Edits to an antibody Fv modelled against a Morella rubra Myb-like domain

The binder, an antibody Fv, covered a mostly helical surface of a Myb-like domain-containing protein from Morella rubra. This surface combined a hydrophobic patch, a rim of lysines and arginines, and a short loop carrying both positive and negative charge.

Target sequence: MNTSDASPANGVSSSSEQEVWFAVQERALVQALKTFPKEANQRWERVAAAVPGKTVNQCKKKFALLKESFRNKKNVV

Starting Fv: VH: QVQLQESGPGLVKPSQTLSLTCTVSAYSSFFIEYINWIRQHPGKGLEWIGYINNNGYTNYNPSLKSRVTISRDTSKNQFSLKLSSVTAADTAVYYCAREDIEDPFDSWGQGTTLTVSS VL: DIQMTQSPSSLSASVGDRVTITCRASQNDGNDVAWYQQKPGKVPKPLIYSDGGLQSGVPSRFSGSGSGTDFTLTISSLQPEDVATYFCHQDSSSGNTFGAGTKLELK

Co-folded model of the target and the binder:
Amino acid sequence: MNTSDASPANGVSSSSEQEVWFAVQERALVQALKTFPKEANQRWERVAAAVPGKTVNQCKKKFALLKESFRNKKNVV
Amino acid sequence: QVQLQESGPGLVKPSQTLSLTCTVSAYSSFFIEYINWIRQHPGKGLEWIGYINNNGYTNYNPSLKSRVTISRDTSKNQFSLKLSSVTAADTAVYYCAREDIEDPFDSWGQGTTLTVSS
Amino acid sequence: DIQMTQSPSSLSASVGDRVTITCRASQNDGNDVAWYQQKPGKVPKPLIYSDGGLQSGVPSRFSGSGSGTDFTLTISSLQPEDVATYFCHQDSSSGNTFGAGTKLELK
């Protein structure tokens, strides 16, 4: 499990459904996605490099979860 | 609620530069935003013109790229489209549309009709 | 440089019919395909996101499928309010392209 500068007390959790994200990592992800737009060369590698402690696949999964959450906010009337 | 509103001159003469403004008003958070320009020729389909993102990065339809500039006013929530050297073929309804969190075109303006005529 | 060939260009169907509209991309370049509905006199509205999710308020009779170069919008049982023009849209590393549209009418 990759972590930020402050390591959580999380033992050998291998669950991919419950990946731990700190607020600083989430903000770094959002900023990286603005810096490297959809057509950017090697976008996801560059995004992951800007998010300490996270891999390309972890960044993609987190972004998919953010999209789902945002869509649910838009659906609340 | 996110709302987009296009404004422009309605009529432009051939060889002039078309200039349109999109004003975005909303209370919602813009995490990863692209403001797109899309046009629809009379009785025809949709044509993507280009976008500008949160950081000012632009991308343009290759067939229009030599004539197109999309920009933003950093002090206002306004986005402009400039299309140079217009001809009658540029007559269309012009829309601005938002991509938020990379969900394409989730909000559209009402469109503004632009006629190129002498 | 991806062309989206949408077919048919127009279609007449009866209430209750299953309707299928297709889009074919000229090449597979990681195409993310979404679908839009434009009712007469209105602005286009999203129907289906590129991951297959339905836009809020879109009835479950609408579905999207496909991958690579071949994509399909299906209406399982046509209703009168579905009269509209339908567009596919692709977003890939090669840019953004709309299909030419399919005008759907009632018989």
């Amino acid at each position: 499990m990759n972590t930020s500068d402050a390591s959580p007390a999380n033992g050998v959790s291998s669950s991919s459904e419950q990946e731990v994200w700190f607020a600083v990592q989430e903000r770094a992800l959002v900023q990286a996605l603005k810096t490297f737009p959809k057509e950017a060369n090697q976008r996801w590698e560059r995004v992951a490099a800007a998010v300490p402690g996270k891999t390309v696949n972890q960044c993609k999964k987190k972004f998919a979860l953010l999209k789902e959450s945002f869509r649910n906010k838009k659906n609340v009337v | 609620q996110v709302q987009l509103q296009e404004s422009g001159p309605g009529l432009v003469k051939p060889s002039q530069t078309l200039s349109l403004t999109c004003t975005v008003s909303a209370y919602s958070s813009f995490f990863i935003e692209y403001i797109n320009w899309i046009r629809q020729h009379p009785g025809k389909g949709l044509e993507w013109i280009g976008y500008i993102n949160n950081n000012g990065y632009t991308n343009y339809n290759p067939s229009l790229k030599s004539r197109v500039t999309i920009s933003r006013d950093t002090s206002k929530n306004q986005f402009s489209l400039k299309l140079s050297s217009v001809t009658a073929a540029d007559t269309a309804v012009y829309y601005c549309a938002r991509e938020d969190i990379e969900d394409p075109f989730d909000s559209w303006g009402q469109g503004t009709t632009l006629t190129v005529s002498s | 440089d991806i062309q989206m060939t949408q077919s048919p260009s127009s279609l007449s169907a009866s209430v209750g019919d299953r309707v299928t509209i297709t889009c074919r991309a000229s090449q597979n370049d990681g195409n993310d395909v979404a679908w839009y509905q434009q009712k007469p006199g209105k602005v286009p509205k999203p129907l289906i996101y590129s991951d297959g999710g339905l836009q809020s308020g879109v009835p479950s009779r609408f579905s999207g499928s496909g991958s690579g170069t071949d994509f399909t919008l299906t209406i399982s049982s046509l209703q009168p309010e579905d009269v509209a023009t339908y567009f596919c849209h692709q977003d890939s590393s090669s840019g953004n392209t709309f299909g030419a549209g399919t005008k759907l009418e009632l018989k």

All structures and binding outcomes described here came from computation, and none was measured. Binder residues are prefixed VH or VL, and unprefixed residues belong to the target. Numbering runs sequentially along each chain, without an antibody scheme. A script chose the edits, applying each set to the running best, initially the starting Fv.

Design 1 combined VH Y34→P, VH N54→D, VH N59→Y and VH I101→F. VH Y34 had packed against P37 and K38 and hydrogen-bonded to the K38 backbone, VH N54 lay against K34, VH N59 hydrogen-bonded to E39, and VH I101 contacted F63, L66, K67 and F70. Predicted binding was weaker. No reliable pose emerged, but proline may have disturbed the binder's backbone, or phenylalanine crowded the hydrophobic patch.

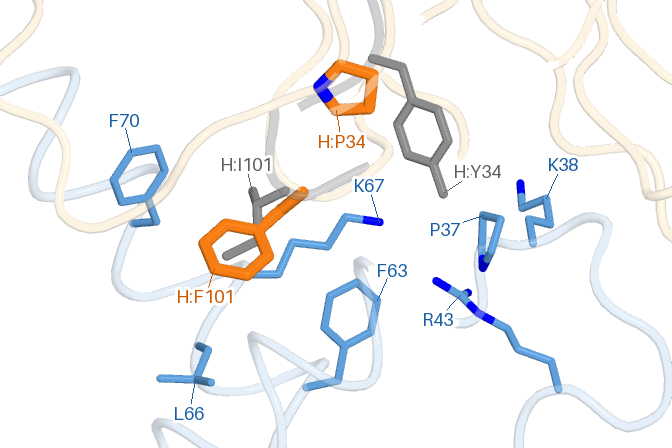
VH I101→F and VH Y34→P near P37, K38, F63 and F70, with old side chains gray, new ones orange and target residues blue. Here and below, any dashes link polar atoms that lie close in one sampled model; some don't hold up in repeat predictions, and the text doesn't count them.

Design 2 paired VH F30→S, at a residue grazing K34, with VH E102→D, at one that formed a salt bridge with R43 and rested on F63. Computed binding went down sharply, leaving the complex unresolved. Aspartate keeps the charge but is one methylene shorter, so it may have fallen short of R43.

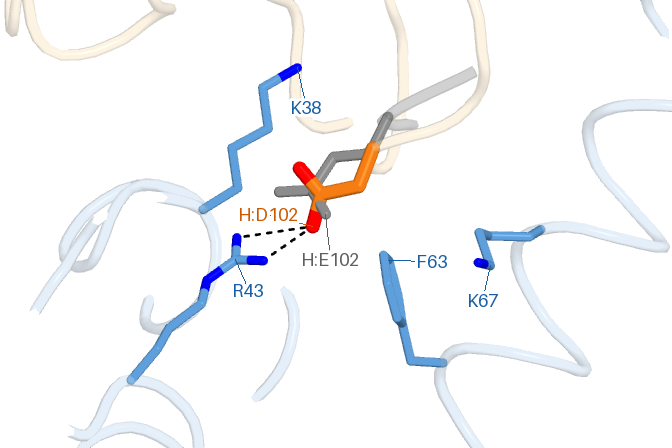
VH E102→D beside K38, R43, F63 and K67.

Design 3 introduced VH N54→S and VL S93→D. The asparagine had leaned on K34, while the serine only brushed E39. The pair was predicted to be harmless but offered no clear gain, and was not kept. VH S54 made only glancing contact with K34, as did VL D93 with E39, suggesting that both positions were peripheral.

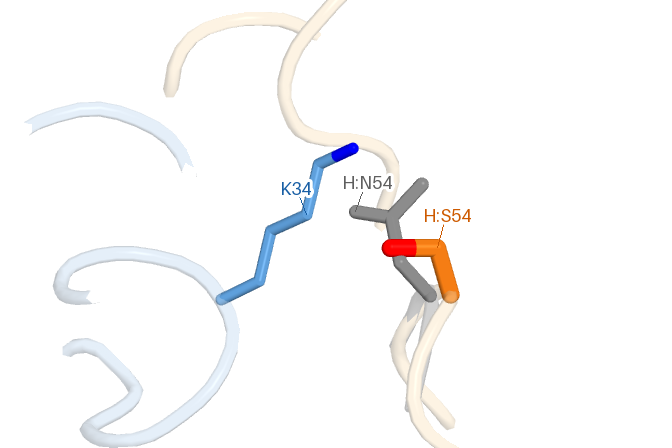
VH N54→S next to K34.

In design 4, VH N55→H replaced a residue that packed against K34 and hydrogen-bonded to its backbone, and VH E102→D again shortened the partner of R43 and F63. Predicted affinity decreased greatly, with no dependable pose. A second large loss involving this aspartate cast suspicion on it, although it was never tested alone.

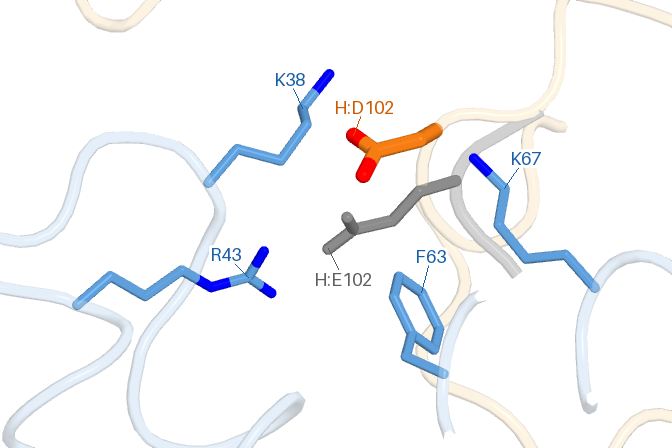
VH E102→D laid onto the running best's pose, with K38, R43, F63 and K67.

Design 5 carried VH E102→S and VH D103→G in CDR-H3. The glutamate had engaged R43 and F63, and the aspartate had formed salt bridges with K67 and R71. The modelled interface deteriorated severely. New contacts could not be assigned, but removing neighbouring acids from a loop facing basic residues was a plausible cause.

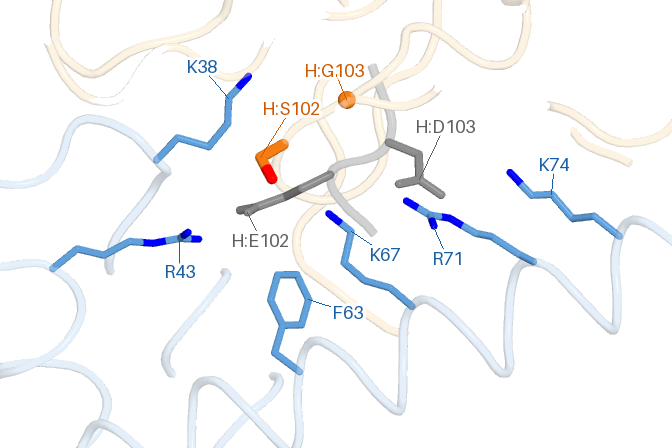
VH E102→S and VH D103→G laid onto the running best's pose, near R43, F63, K67 and R71.

Design 6 changed CDR-H2 through VH N53→G and VH Y57→K. The asparagine had hydrogen-bonded to the K34 backbone, and the tyrosine had covered P37. Together the edits were predicted to be very harmful, and the binder's placement was uncertain. Losing ring packing on proline while adding positive charge near a basic surface may have contributed.

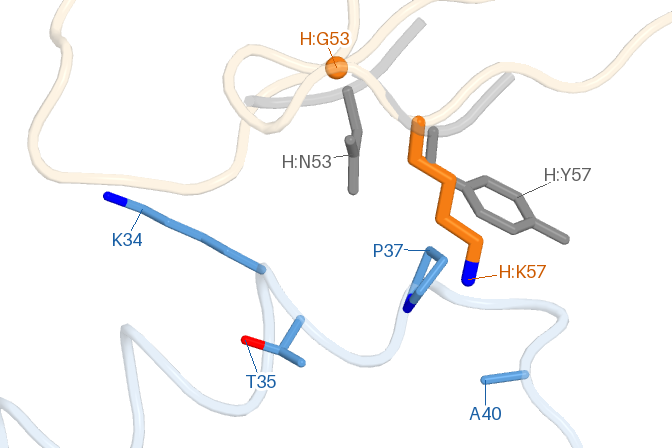
VH Y57→K and VH N53→G laid onto the running best's pose, with K34, T35, P37 and A40.

Design 7 combined VH F31→Q, VH E99→R, VH I101→L and VL S93→A. VH F31 had contacted F70 and made a backbone hydrogen bond to K34, and VH E99 had formed a salt bridge with K38. VH I101 sat on F63, L66, K67 and F70, while VL S93 skimmed E39. Predicted affinity increased greatly, and this became the running best.

VH Q31 now packed against V30, and VH L101 against F63, K67 and F70. VH R99 had no persistent target contact, and VL A93 only grazed K38 and E39. K38 gained salt bridges with VH E102 and VL D32, whereas VH I32 lost F63 and VH Y34 lost its P37 packing and K38 hydrogen bond. The new pairing around K38 may have outweighed these losses, but no single edit could be credited.

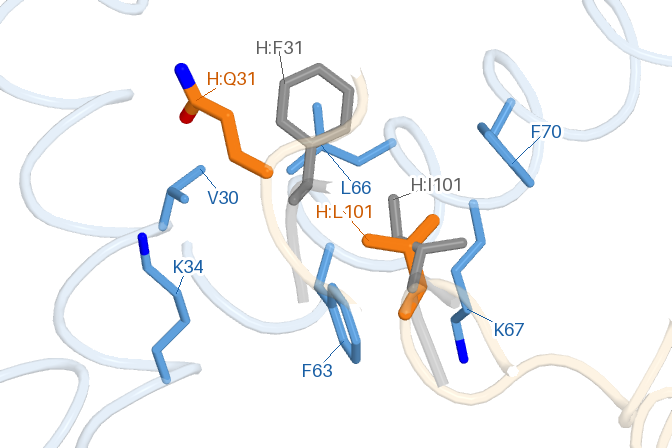
VH I101→L and VH F31→Q with V30, K34, F63, L66, K67 and F70.

Design 8 added VH I32→N and VH D103→Y to that background, in which the isoleucine contacted V30 and L33 and the aspartate paired with R71. Predicted binding was much weaker than for design 7. No trustworthy pose was obtained, though the edits probably sacrificed both hydrophobic packing and charge pairing.

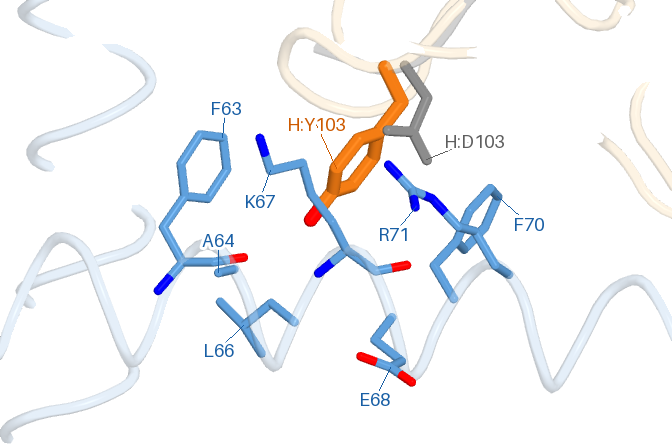
VH D103→Y laid onto the running best's pose, near K67, E68, F70 and R71.

Design 9 comprised VH Y57→D, VH N59→Q, VH L101→F and VL S56→L. VH Y57 had rested on P37 and VH L101 on F63, K67 and F70, while VH N59 and VL S56 hydrogen-bonded to E39 and N75, respectively. Computed binding went down steeply, without a settled pose. As in design 1, phenylalanine may have been too bulky for the patch, although both designs also altered VH position 59, among others.

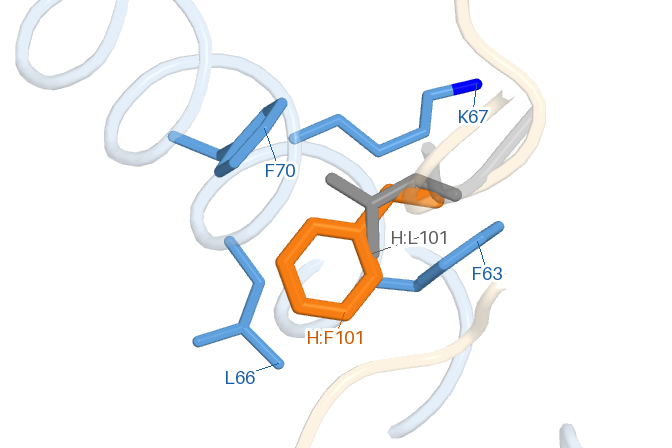
VH L101→F against F63, L66, K67 and F70.

Design 10 brought together VH Y51→S, VL S56→A, VL D91→Y and VL S92→R. VH Y51 had hydrogen-bonded to E39, and VL S56 to N75. VL D91 formed a salt bridge with K38 while lying near the like-charged E39, and VL S92 lightly touched both. The modelled interface deteriorated greatly, and its geometry was unclear. Removing an acid and adding arginine beside K38 could have made that lysine harder to accommodate.

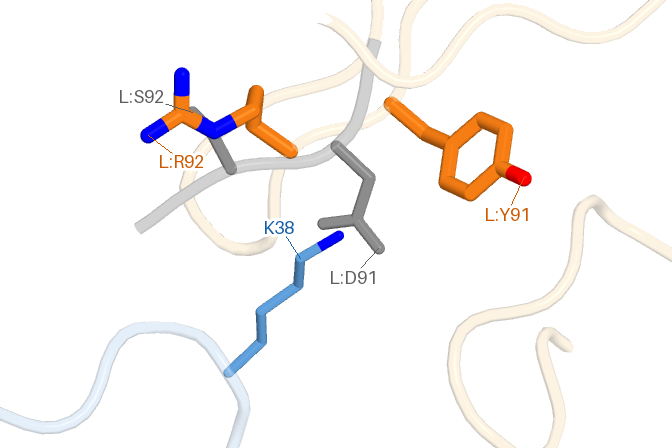
VL D91→Y and VL S92→R beside K38.

Design 11 contained VH I32→E, VH N55→D, VH D100→V and VH D106→Q. VH I32 had packed against V30 and L33, VH N55 against K34 and VH D100 against F70, while VH D106 paired with K74. A large decrease in predicted affinity followed, with no reliable structure. Placing a carboxylate against hydrophobic residues and giving up the K74 salt bridge were both plausible costs.

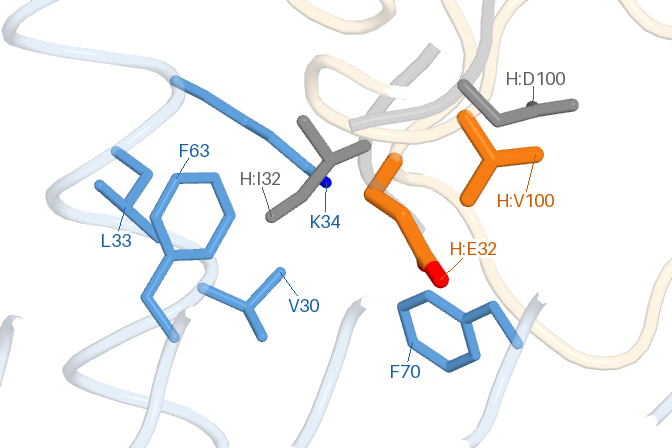
VH I32→E and VH D100→V with V30, L33, K34, F63 and F70.

Design 12 made the edits VH Y34→H, VH N59→G, VH D103→I and VL D51→Y. VH Y34 had only skimmed L33, P37 and R43, VH N59 hydrogen-bonded to E39, and both aspartates formed salt bridges with R71. The set was predicted to be strongly harmful. Although the pose was uncertain, depriving R71 of its acidic partners offered a likely explanation.

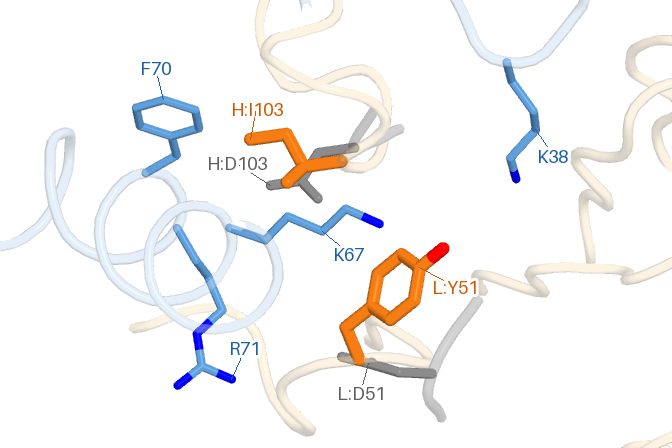
VL D51→Y and VH D103→I with K38, K67, F70 and R71.

Design 13 paired VH L101→V with the framework edit VL Y49→M. The leucine had contacted F63, K67 and F70, and the tyrosine had lain against R71. Predicted binding was far weaker, and the binder could not be placed with confidence. Valine may have been too short for the patch, and methionine a poor substitute for a flat ring against arginine.

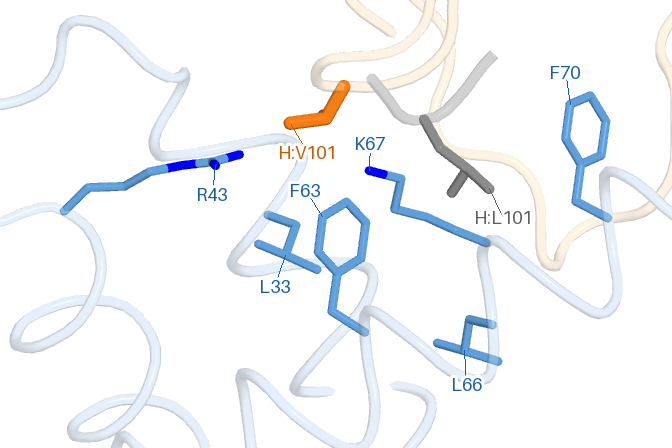
VH L101→V near L33, F63, L66, K67 and F70.

In design 14, VH E102→L and VL D32→F replaced acids that formed salt bridges with K38, the glutamate also engaging R43 and F63. Computed binding went down substantially, and no clear arrangement emerged. Hydrophobic replacements presumably left these target charges less well compensated.

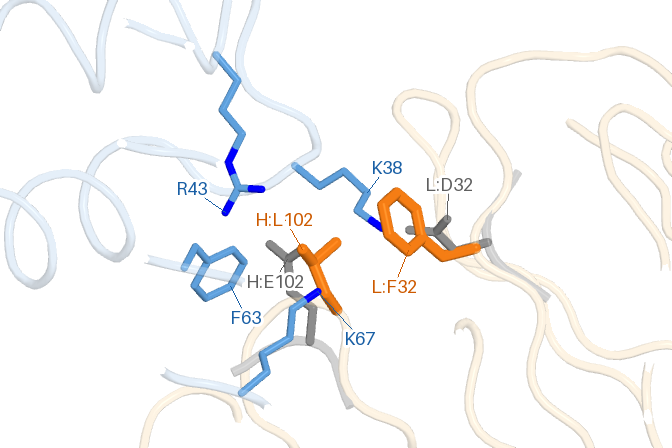
VH E102→L and VL D32→F laid onto the running best's pose, with K38, R43, F63 and K67.

Design 15 combined VH N59→S and VH D100→V. The asparagine had packed against and hydrogen-bonded to E39, and the aspartate had rested on F70. The modelled interface improved over design 7, and both edits were kept. VH S59 preserved the E39 interactions, VH V100 lay against F70, and VH L101 gained contact with L66. Valine probably suited the aromatic surface better than a carboxylate, though neither edit was isolated. Its presence here suggested that the loss in design 11 arose from the accompanying edits.

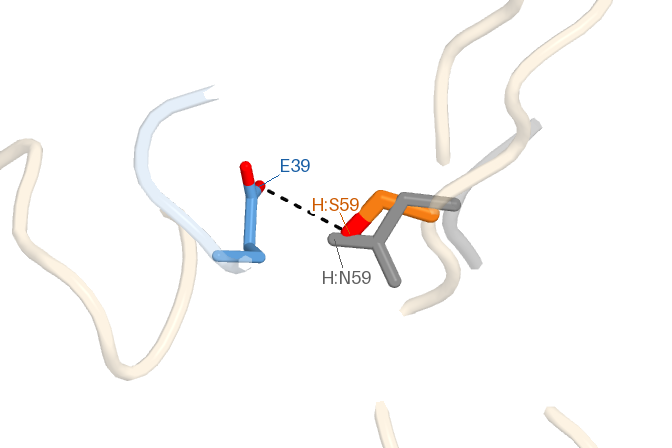
VH N59→S next to E39.

Design 15 was the best overall, carrying VH F31→Q, VH N59→S, VH E99→R, VH D100→V, VH I101→L and VL S93→A. Its predicted binding was much stronger than that of the starting Fv, with moderate confidence in the modelled interface.

Final Fv: VH: QVQLQESGPGLVKPSQTLSLTCTVSAYSSFQIEYINWIRQHPGKGLEWIGYINNNGYTSYNPSLKSRVTISRDTSKNQFSLKLSSVTAADTAVYYCARRVLEDPFDSWGQGTTLTVSS VL: DIQMTQSPSSLSASVGDRVTITCRASQNDGNDVAWYQQKPGKVPKPLIYSDGGLQSGVPSRFSGSGSGTDFTLTISSLQPEDVATYFCHQDSASGNTFGAGTKLELK

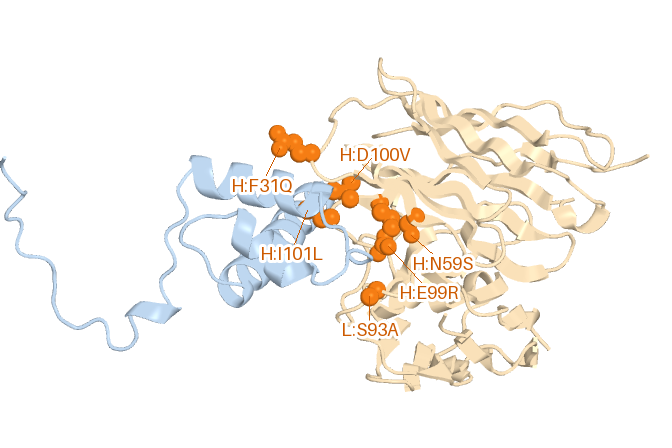
The whole final complex, with the target pale blue, the binder pale orange and side chains that differ from the start as orange spheres.

Overall, the predictions favored aliphatic side chains on the hydrophobic patch: VH I32 on V30 and L33, VH V100 on F70, and VH L101 across F63, L66, K67 and F70. Around it they favored acids facing the basic rim, with VH E102 reaching K38 and R43, VL D32 and VL D91 meeting K38, VH D103 and VL D51 meeting R71, and VH D106 meeting K74. Tyrosine rings at VH 57 and VL 49 covered P37 and R71, while VH Y51 and VH S59 hydrogen-bonded to E39, and VH N53 to the K34 backbone.

The predictions disfavored designs that shortened VH E102, removed those acids or tyrosines, put a polar residue at VH 32, or placed phenylalanine or valine at VH 101. Not every acid was needed, since the best design dispensed with VH E99 and VH D100. Because every design carried several edits, these preferences for individual positions remained inferences.